# Reading a Nanobody Interface on a DM13 Domain, One Change at a Time

The surface this binder covers is a patch of strands, rich in small apolar residues and glycines, with a few acidic side chains among them. It belongs to a DM13 domain-containing protein from unclassified Leptolyngbya. The binder is a nanobody, a single antibody domain that reaches its target mainly through three loops, CDR1, CDR2 and CDR3. Every structure and outcome here is computed: the changes in binding are predictions, not measurements.

Target sequence: MSTFSGLEGHTTTGSIGVAVIAGVGGDLAFQNFQTDADTSDLRAYLTIRGDLSKRTVDLGALQQTSGSFNVPFPDDTDISLFNVLIVKSGDRCIGKAHIA

Starting binder: QVQLQESGGGLVQAGGSLKLSCTASGLTSGISAMGWFRQIARKKREFVASIRVGTGRTNYLDSVKGRFIISRDDAKNTLYLQMNSLKPEDTAVYYCAAFEFVFSGSSFSPYEYWGQGTQVTVSS

Folding the sequences together gives this model.
């Protein structure tokens, strides 16, 4: 289990889990996620060391913006290549969590 | 708890087709993916095809791509596998599986539910 920390002056809390079944795919589980940022345009990204200028996986807009929910990642994703999840509100990074 | 019941297996000549069905019952609302796996005699169970509930995204074992088609009827909680252009090497017991991604304590992991299997035999 890994916890969120806030970015750019925002408070973002909760935890993240990752599970994969070979051939089937995998999910990221957000648990007790909460942020004081604007939630109208939240998006999540898998990154290497939090660097959005390098290889990323765009997980898309979050369909639920607080609480506990799962986000599937694309079935061709090698999750082992990524170690930091970044959540953005619009153009601002508002939270991060280590996933490995 | 989830129960899975397969049907549709049998004996078929090479080049033929079969359609497998799997009906899920019980506490099915948490199922996030379903799939077909097969066990060829004296080998480990291998992945054949999967479908994600909700998105409908599919994935296939390379050797069955273009020949097998997985689908799901959400209203009936029924998973299908259309198997075309069958080859003797497709002979196996085919298992339906369902997966639920949940936390158990501090671990996020899949719960797995399995059917009893249905025999598919492809004669040359």
């Amino acid at each position: 289990m890994s916890t969120f920390s806030g970015l750019e002056g925002h408070t973002t809390t909760g935890s993240i889990g990752v599970a994969v079944i070979a051939g089937v795919g995998g999910d990221l589980a957000f648990q007790n996620f909460q942020t004081d940022a604007d939630t109208s345009d939240l998006r999540a990204y898998l990154t290497i060391r939090g660097d959005l200028s390098k290889r990323t996986v765009d997980l898309g807009a979050l369909q639920q913006t607080s609480g506990s929910f799962n986000v599937p990642f694309p079935d061709d994703t090698d999750i082992s290549l990524f170690n930091v999840l970044i959540v953005k509100s619009g153009d601002r990074c508002i939270g991060k969590a280590h996933i490995a | 708890q989830v129960q899975l019941q397969e049907s549709g297996g049998g004996l078929v000549q090479a080049g033929g087709s079969l359609k497998l069905s799997c009906t899920a019952s019980g506490l099915t609302s948490g199922i996030s993916a379903m799939g077909w796996f097969r066990q060829i005699a004296r080998k480990k169970r291998e992945f054949v095809a999967s479908i994600r509930v909700g998105t409908g995204r599919t994935n296939y074992l390379d050797s069955v791509k273009g020949r097998f088609i997985i689908s799901r009827d959400d209203a009936k909680n029924t998973l299908y596998l259309q198997m075309n252009s069958l080859k003797p090497e497709d002979t196996a017991v085919y298992y339906c599986a369902a997966f639920e991604f949940v936390f158990s304590g501090s671990s996020f992991s899949p719960y797995e539910y399995w059917g009893q299997g249905t025999q598919v035999t492809v004669s040359s």

Numbering runs sequentially along each chain as shown.

In the starting model, CDR3 supplies most of the apolar contact. The binder's F99, F101, F108 and P110 lie over target residues such as A19 and I21, while F103 rests on A29 and Q31. CDR2 adds polar contacts: R52 forms a salt bridge with the target's D27, R57 forms one with D75, and the side chains of S50 and N59 hydrogen-bond to the backbone of G23. Framework residue F47 also sits against G23.

Each variant below is compared with the running best, which changes only when a variant beats it.

## 1. S32W, S106R and F108L

In the starting design, S32 in CDR1 has no steady contact with the target, and S106 in CDR3 only grazes M1. F108, also in CDR3, covers G17, V18, A19, D27, A29 and N70. Any predicted binding penalty from S32W, S106R and F108L together?

None; the model predicts a bonus, and a large one. This variant becomes the running best. W32 now lies over I21, V24, G25 and G26 and hydrogen-bonds to D27. R106 reaches T3, and L108 keeps G17, V18, A19 and A29. S50 loses its bond to G23. The broad aromatic surface of W32 probably helps, but the three mutations are not separated.

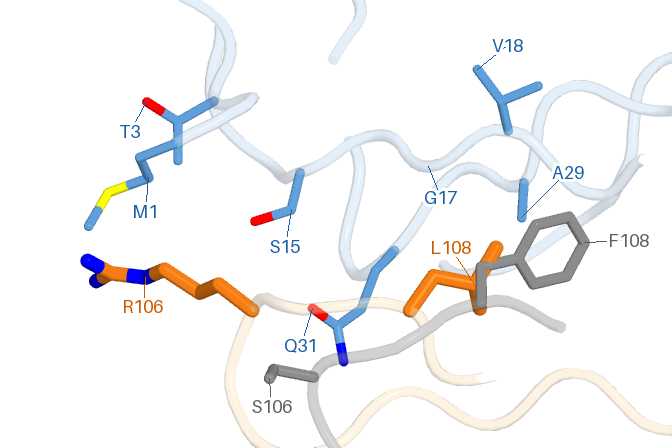
Close-up of F108L and S106R, with the old side chains gray, the new ones orange and target residues including M1, T3, G17, A29 and Q31 blue. In every panel, a dashed line is a polar contact in that particular model; only those that persist from model to model count as bonds in the text.

## 2. F101D

F101 sits in CDR3, where its ring rests on the target's A19, V20 and I21. Can F101D be regarded as beneficial for the predicted engagement of the target?

No, it is predicted to be strongly detrimental, and the running best stays. D101 hydrogen-bonds to N70 but gives up all three apolar contacts. Nearby, L108 loses V18 and A19, and the backbone of G105 loses its hydrogen bond to Q31. The likely reason is that a small, charged side chain is a poor substitute for an aromatic ring on an apolar patch.

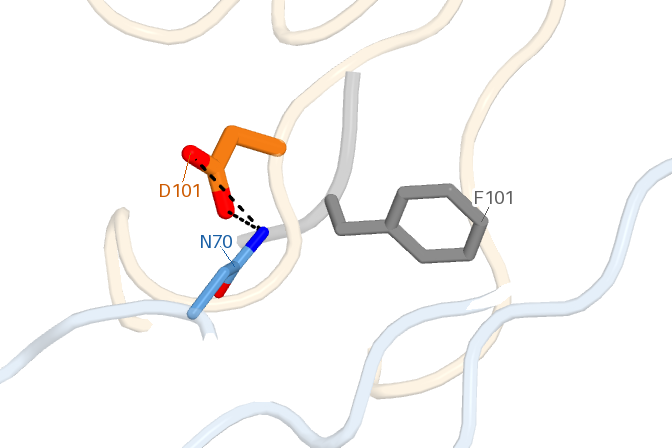
Close-up of F101D, with the old binder laid onto the new pose and the target's N70 drawn.

## 3. R52Y, F99L, R106Y and L108N

This variant changes one CDR2 residue and three in CDR3. R52 touches G25, hydrogen-bonds through its side chain to the backbone of G26 and pairs with D27. F99 rests on I21, R106 on T3, and L108 on G17, V18, A19 and A29. Do these four mutations hurt the binder's predicted binding?

Yes, severely, and the running best is unchanged. The model does not settle on a reliable binding arrangement, so no new contacts can be read. Tyrosine cannot replace the charge that R52 offers D27, which may matter here, but the blame cannot be divided among the four.

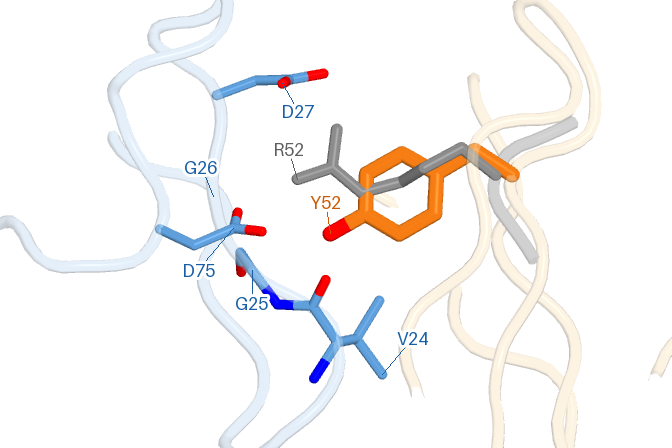
Close-up of R52Y, with the variant laid onto the earlier design's pose and the target's V24, G25, G26, D27 and D75 drawn.

## 4. R57A, F99Y, F101W and R106F

R57 in CDR2 lies loosely near P72, F73 and D75. In CDR3, F99 rests on I21, F101 on A19, V20 and I21, and R106 on T3. Imagine a version of this binder that differs from the running best only by R57A, F99Y, F101W and R106F. How would its predicted affinity for the target compare?

Lower than the reference, though not drastically so; the running best stays. W101 covers G17, V18, A19 and A29 and hydrogen-bonds to D27, while Y99 touches I21 and V24. A57 reaches nothing steadily, and F106 only skims M1. Meanwhile W32 loses G25 and its hydrogen bond to D27. That weaker hold may offset the new contacts, but the four mutations cannot be told apart.

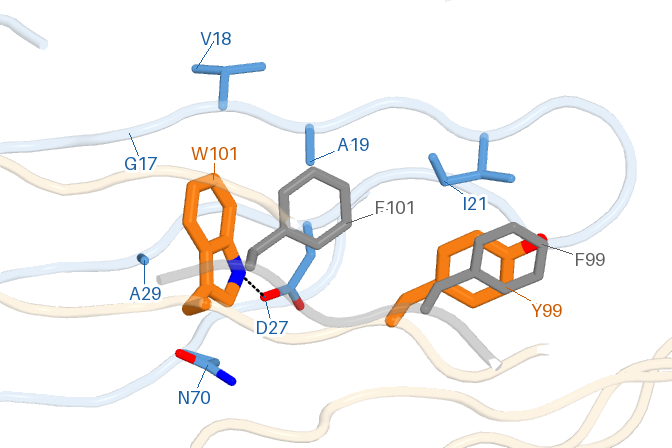
Close-up of F101W and F99Y, with target residues including G17, A19, I21, D27 and N70 drawn.

## 5. F103W

F103, in CDR3, lies against the target's I16, A29, F30 and Q31. Any predicted binding penalty from F103W?

None; a plain bonus is predicted, and W103 joins the running best. The new side chain touches S15, I16, A29 and Q31, so it gains S15 and gives up F30. L108 loses its contact with A29. Since this is a single mutation, the gain belongs to it. Tryptophan's larger aromatic surface is a plausible reason, although the number of residues touched hardly changes.

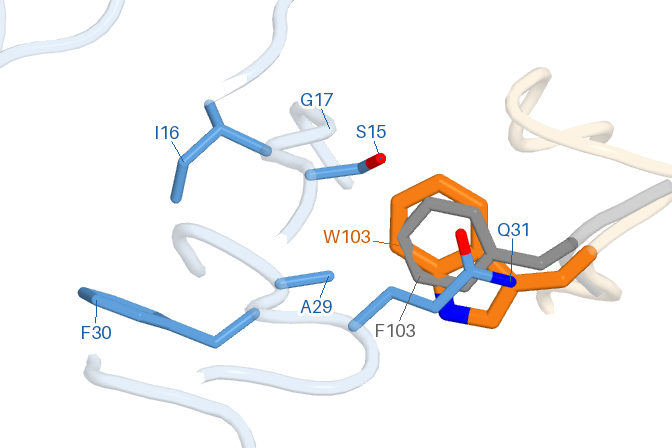
Close-up of F103W, with the target's S15, I16, G17, A29, F30 and Q31 drawn.

## 6. G30S, R57H, E100A and Y111K

Only one of these four residues has a steady partner: R57 in CDR2, which forms a salt bridge with D75. G30 in CDR1, and E100 and Y111 in CDR3, do not touch the target. Can the set be regarded as beneficial for predicted engagement of the target?

Yes, it is predicted to be beneficial, by a plain margin, and all four mutations are carried forward in the running best. H57 only brushes D75, and the other three new residues still make no contact. Elsewhere, N59's side chain gains a hydrogen bond to the backbone of V24, F99 reaches V24 and F101 reaches G17. W32 loses its hydrogen bond to D27, and F101 loses V20 and I21. These mixed changes do not clearly explain the gain, and no single mutation can claim it.

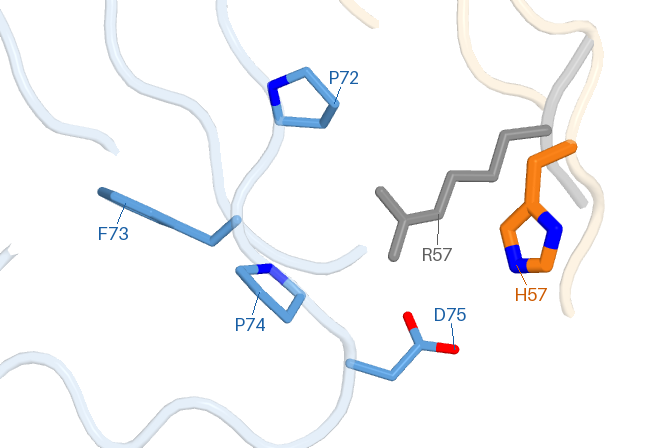
Close-up of R57H, with the target's P72, F73, P74 and D75 drawn.

## 7. S50V, F101E and L108I

S50 in CDR2 rests on V24. In CDR3, F101 covers G17, V18, A19, D27 and A29, and L108 covers I16, G17, A29 and Q31. Do S50V, F101E and L108I hurt the binder's predicted binding?

Yes, by a large margin, so the running best stays. V50 keeps V24, but E101 holds only A19 and I108 only G17. R52 gains a salt bridge with D75, which does not make up the loss. As with F101D, an acidic side chain takes the place of an aromatic ring, here also close to the target's own acidic D27. That is a likely cause, though not an isolated one.

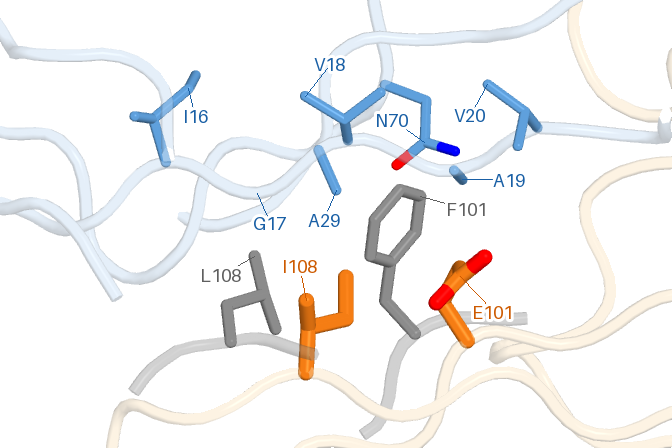
Close-up of F101E and L108I, with target residues including I16, G17, A19, A29 and N70 drawn.

## 8. W32S, R52I, W103G and L108G

All four residues are in use. W32 spans A19, I21, V24, G25, G26 and D27. R52 pairs with D27, hydrogen-bonds to the backbone of G26 and touches P72. W103 rests on S15 and Q31, and L108 on I16, G17, A29 and Q31. Imagine a version of this binder that differs from the running best only by these four mutations. How would its predicted affinity compare?

Far lower than the reference; the running best stays. No dependable binding arrangement emerges, so the new residues cannot be assigned contacts. The likely reason is simple loss of side chain: two large aromatics, a leucine and a charge disappear together.

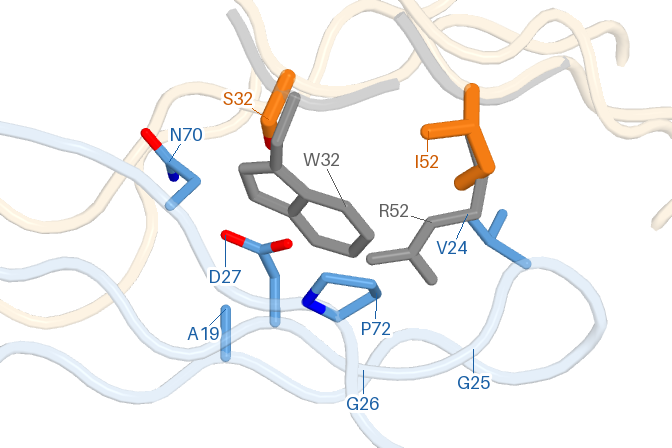
Close-up of W32S and R52I, with the variant laid onto the earlier design's pose and target residues including A19, V24, G26, D27 and P72 drawn.

## 9. S50K, R52F, P110L and E112F

In CDR2, S50 rests on V24, and R52 holds D27, the backbone of G26 and P72. In CDR3, P110 sits loosely by V18 and A19, and E112 by I21. Any predicted binding penalty from changing all four?

Yes, a heavy one, and the running best is kept. The modelled complex is too uncertain to show what the new side chains do. Phenylalanine cannot form the salt bridge that R52 makes with D27, a reasonable suspect, but the other three mutations may contribute.

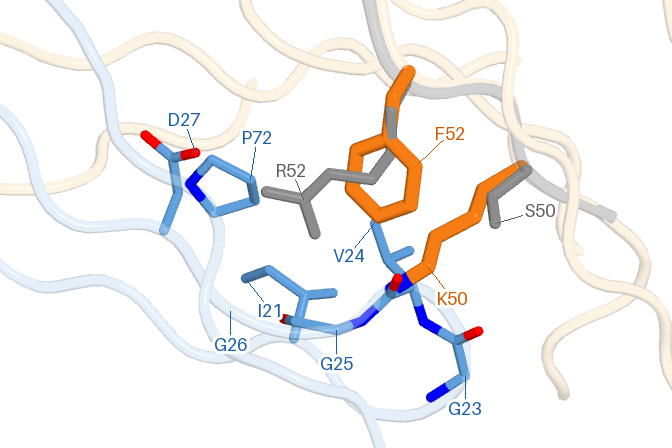
Close-up of R52F and S50K, with the variant laid onto the earlier design's pose and target residues including V24, G25, G26, D27 and P72 drawn.

## 10. W103F

This mutation restores the phenylalanine of the starting design at CDR3 position 103, where W103 touches S15 and Q31. Can W103F be regarded as beneficial for predicted engagement of the target?

No, it is predicted to be detrimental, by a plain margin, and W103 stays in the running best. F103 keeps Q31 but loses S15. The smaller aromatic surface probably covers less of the target, in agreement with the earlier F103W result.

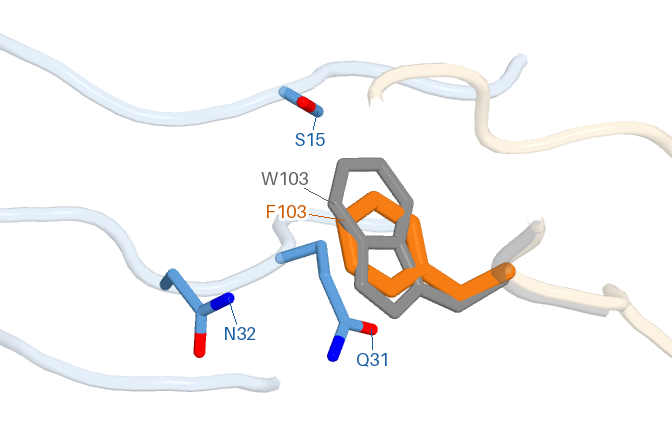
Close-up of W103F, with the target's S15, Q31 and N32 drawn.

## 11. S50Y

S50 is a small CDR2 residue resting on V24. Does S50Y hurt the binder's predicted binding?

Yes, greatly, and the running best stays. Yet Y50 gains contacts: it touches I21, V24 and D75 and hydrogen-bonds to D75. The costs fall on its neighbors, as W32 loses V24 and G25, and F47 loses G23. The larger side chain may crowd residues that already fit well, though the contacts alone do not account for so large a drop.

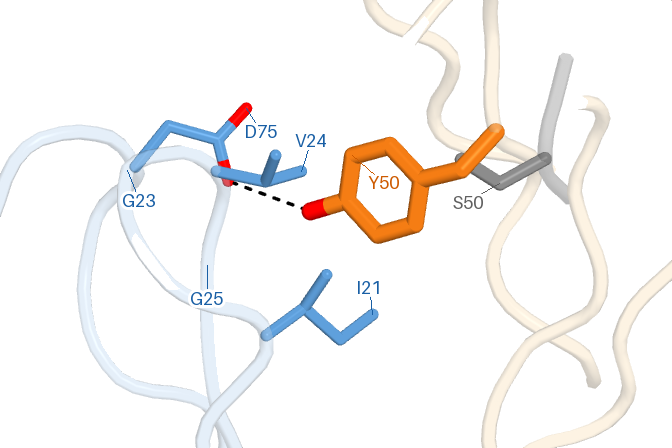
Close-up of S50Y, with the target's I21, G23, V24, G25 and D75 drawn.

## 12. L108F

L108, in CDR3, lies against I16, G17, A29 and Q31. Imagine a version of this binder that differs from the running best only by L108F, the residue found in the starting design. How would its predicted affinity compare?

Far lower than the reference, so L108 is kept. F108 still touches G17, A29 and Q31 and loses only I16. Its bulkier, rigid ring may suit this spot less well, but such a small change in contacts does not explain the size of the effect.

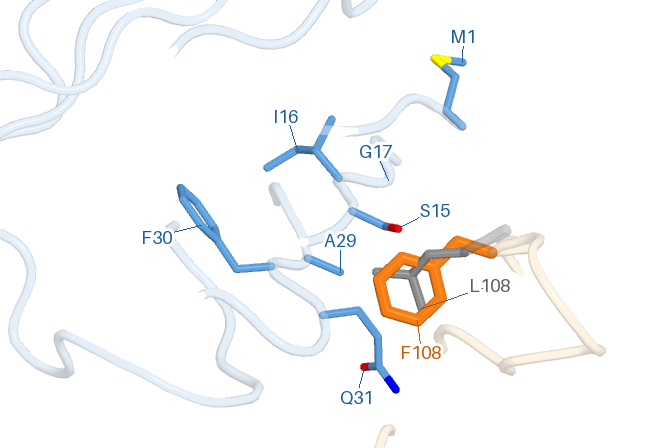
Close-up of L108F, with target residues including M1, I16, G17, A29 and Q31 drawn.

## 13. W32N, F99V, F101I and E112N

W32 spans the stretch from A19 to D27, F99 rests on I21 and V24, and F101 covers G17, V18, A19, D27 and A29. E112 only grazes I21. Any predicted binding penalty from replacing all four?

Yes, a large one; the running best stands. The model gives no trustworthy placement for the variant. Three aromatic side chains are lost at once, which probably strips away much of the apolar contact, but their shares cannot be separated.

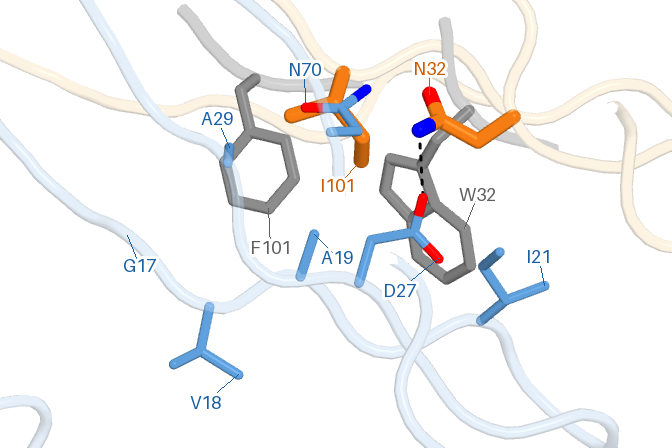
Close-up of W32N and F101I, with target residues including G17, A19, I21, D27 and A29 drawn.

## 14. W32S, H57Y and L108Y

W32 again spans A19 to D27, H57 in CDR2 only brushes D75, and L108 touches I16, G17, A29 and Q31. Can these three mutations be regarded as beneficial for predicted engagement of the target?

No, they are predicted to be strongly detrimental, and the running best stays. The whole binder shifts. Y108 covers G17, V18, A19, D27 and A29 and hydrogen-bonds to D27, and Y57 finds P74, but S32 barely reaches D27. N59 also loses its bond to the backbone of V24. The new tyrosine contacts apparently do not repay the loss of W32's broad surface, though the mutations came together.

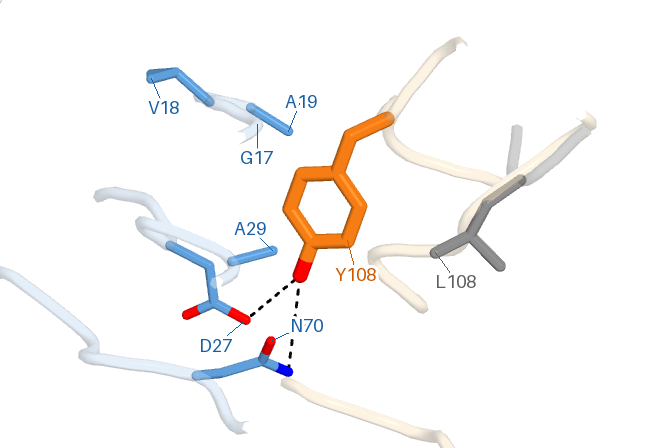
Close-up of L108Y, with the old binder laid onto the new pose and target residues including G17, A19, D27, A29 and N70 drawn.

## 15. W32H, S50Y and F99V

W32 covers A19 to D27, S50 rests on V24, and F99 touches I21 and V24. Do W32H, S50Y and F99V hurt the binder's predicted binding?

Yes, by a wide margin, leaving the running best in place. The predicted arrangement is too unsure to read contacts from. S50Y was already costly alone, so it is a likely contributor; what the smaller side chains at 32 and 99 add remains open.

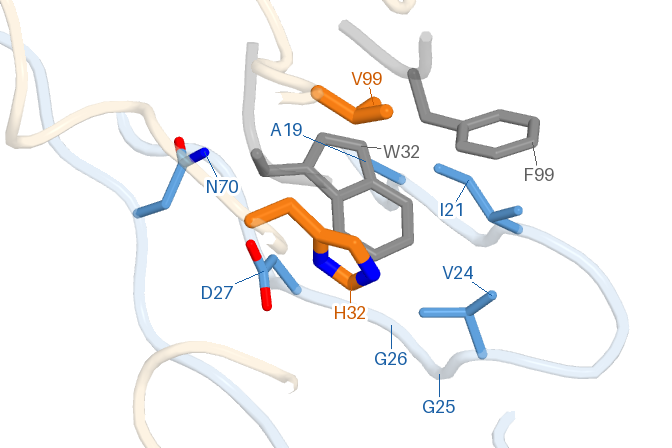
Close-up of W32H and F99V, with target residues including A19, I21, V24, G26 and D27 drawn.

## 16. A33G, R52S, F101V and W103F

A33 in CDR1 lies near V24 without a firm contact. R52 holds D27, the backbone of G26 and P72; F101 covers G17, V18, A19, D27 and A29; W103 touches S15 and Q31. Imagine a version of this binder that differs from the running best only by these four mutations. How would its predicted affinity compare?

Far lower than the reference, and the running best is retained. Again the model commits to no clear binding arrangement. W103F alone gave a milder loss, so the other mutations, or the combination, probably add to it. Losing R52's charge opposite D27 is one candidate.

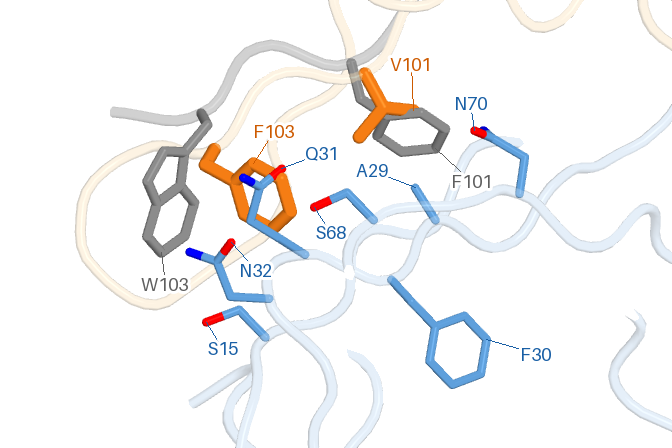
Close-up of F101V and W103F, with the variant laid onto the earlier design's pose and target residues including S15, A29, Q31 and N70 drawn.

## 17. L108V

L108 touches I16, G17, A29 and Q31. Any predicted binding penalty from L108V, which trims this apolar side chain?

Yes, a plain penalty, so L108 stays. V108 keeps I16 and Q31, and its backbone hydrogen-bonds to Q31, but G17 and A29 are lost. W103 loses S15 while gaining A29, and N59 loses its bond to the backbone of V24. The shorter side chain probably fills the site less completely.

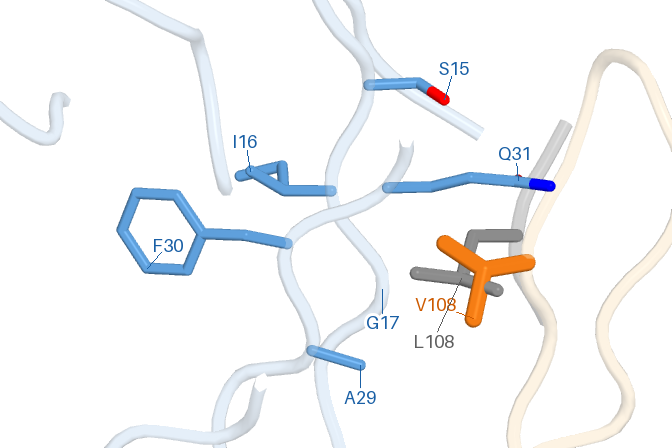
Close-up of L108V, with the target's S15, I16, G17, A29, F30 and Q31 drawn.

## The best design

The overall best is the design reached with variant 6. It is predicted to bind far better than the start, and its modelled interface is confident. It carries G30S, S32W, R57H, E100A, F103W, S106R, F108L and Y111K.

Final binder: QVQLQESGGGLVQAGGSLKLSCTASGLTSSIWAMGWFRQIARKKREFVASIRVGTGHTNYLDSVKGRFIISRDDAKNTLYLQMNSLKPEDTAVYYCAAFAFVWSGRSLSPKEYWGQGTQVTVSS

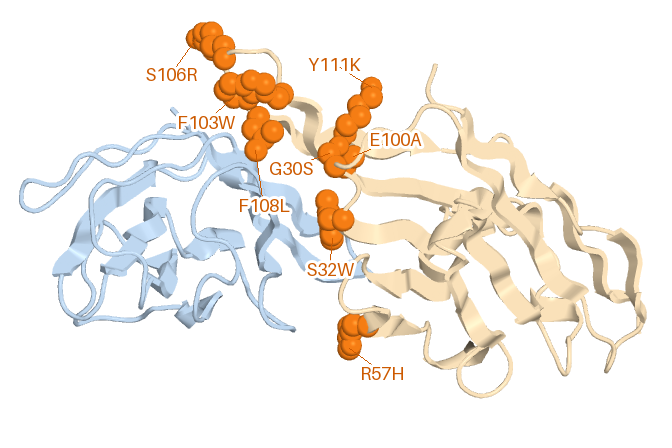
The whole final complex, with the target pale blue, the binder pale orange and the side chains that differ from the start shown as orange spheres.

## What this target wants from a binder

The predictions favor broad apolar and aromatic contact over the small strand residues, plus a positive charge facing D27.

The clearest evidence comes from single mutations. Position 103 favors tryptophan over phenylalanine, tested in both directions. Position 108 favors leucine: phenylalanine is much worse and valine moderately worse, while asparagine, isoleucine, glycine and tyrosine appear only in losing groups. Position 101 wants an apolar aromatic; aspartate alone is very costly, and glutamate, tryptophan, isoleucine and valine all sit in losing groups. Position 50 favors a small residue, since tyrosine is very costly even with added contacts.

Other lessons are less certain because the mutations came together. Tryptophan at 32 arrived in a winning group, and every group replacing it loses heavily. Arginine at 52 pairs with D27, and every group removing it fails. Phenylalanine at 99 also appears worth keeping. Histidine at 57 is tolerated within a winning group, so a firm salt bridge to D75 does not seem essential. N59 and F47 contribute contacts but were never changed.

What to avoid, then, is an acidic side chain at 101, extra bulk at 50, and trading away the large side chains at 32 and 103. A new hydrogen bond or a longer list of contacts is not enough by itself: several variants gain both and are still predicted to bind worse.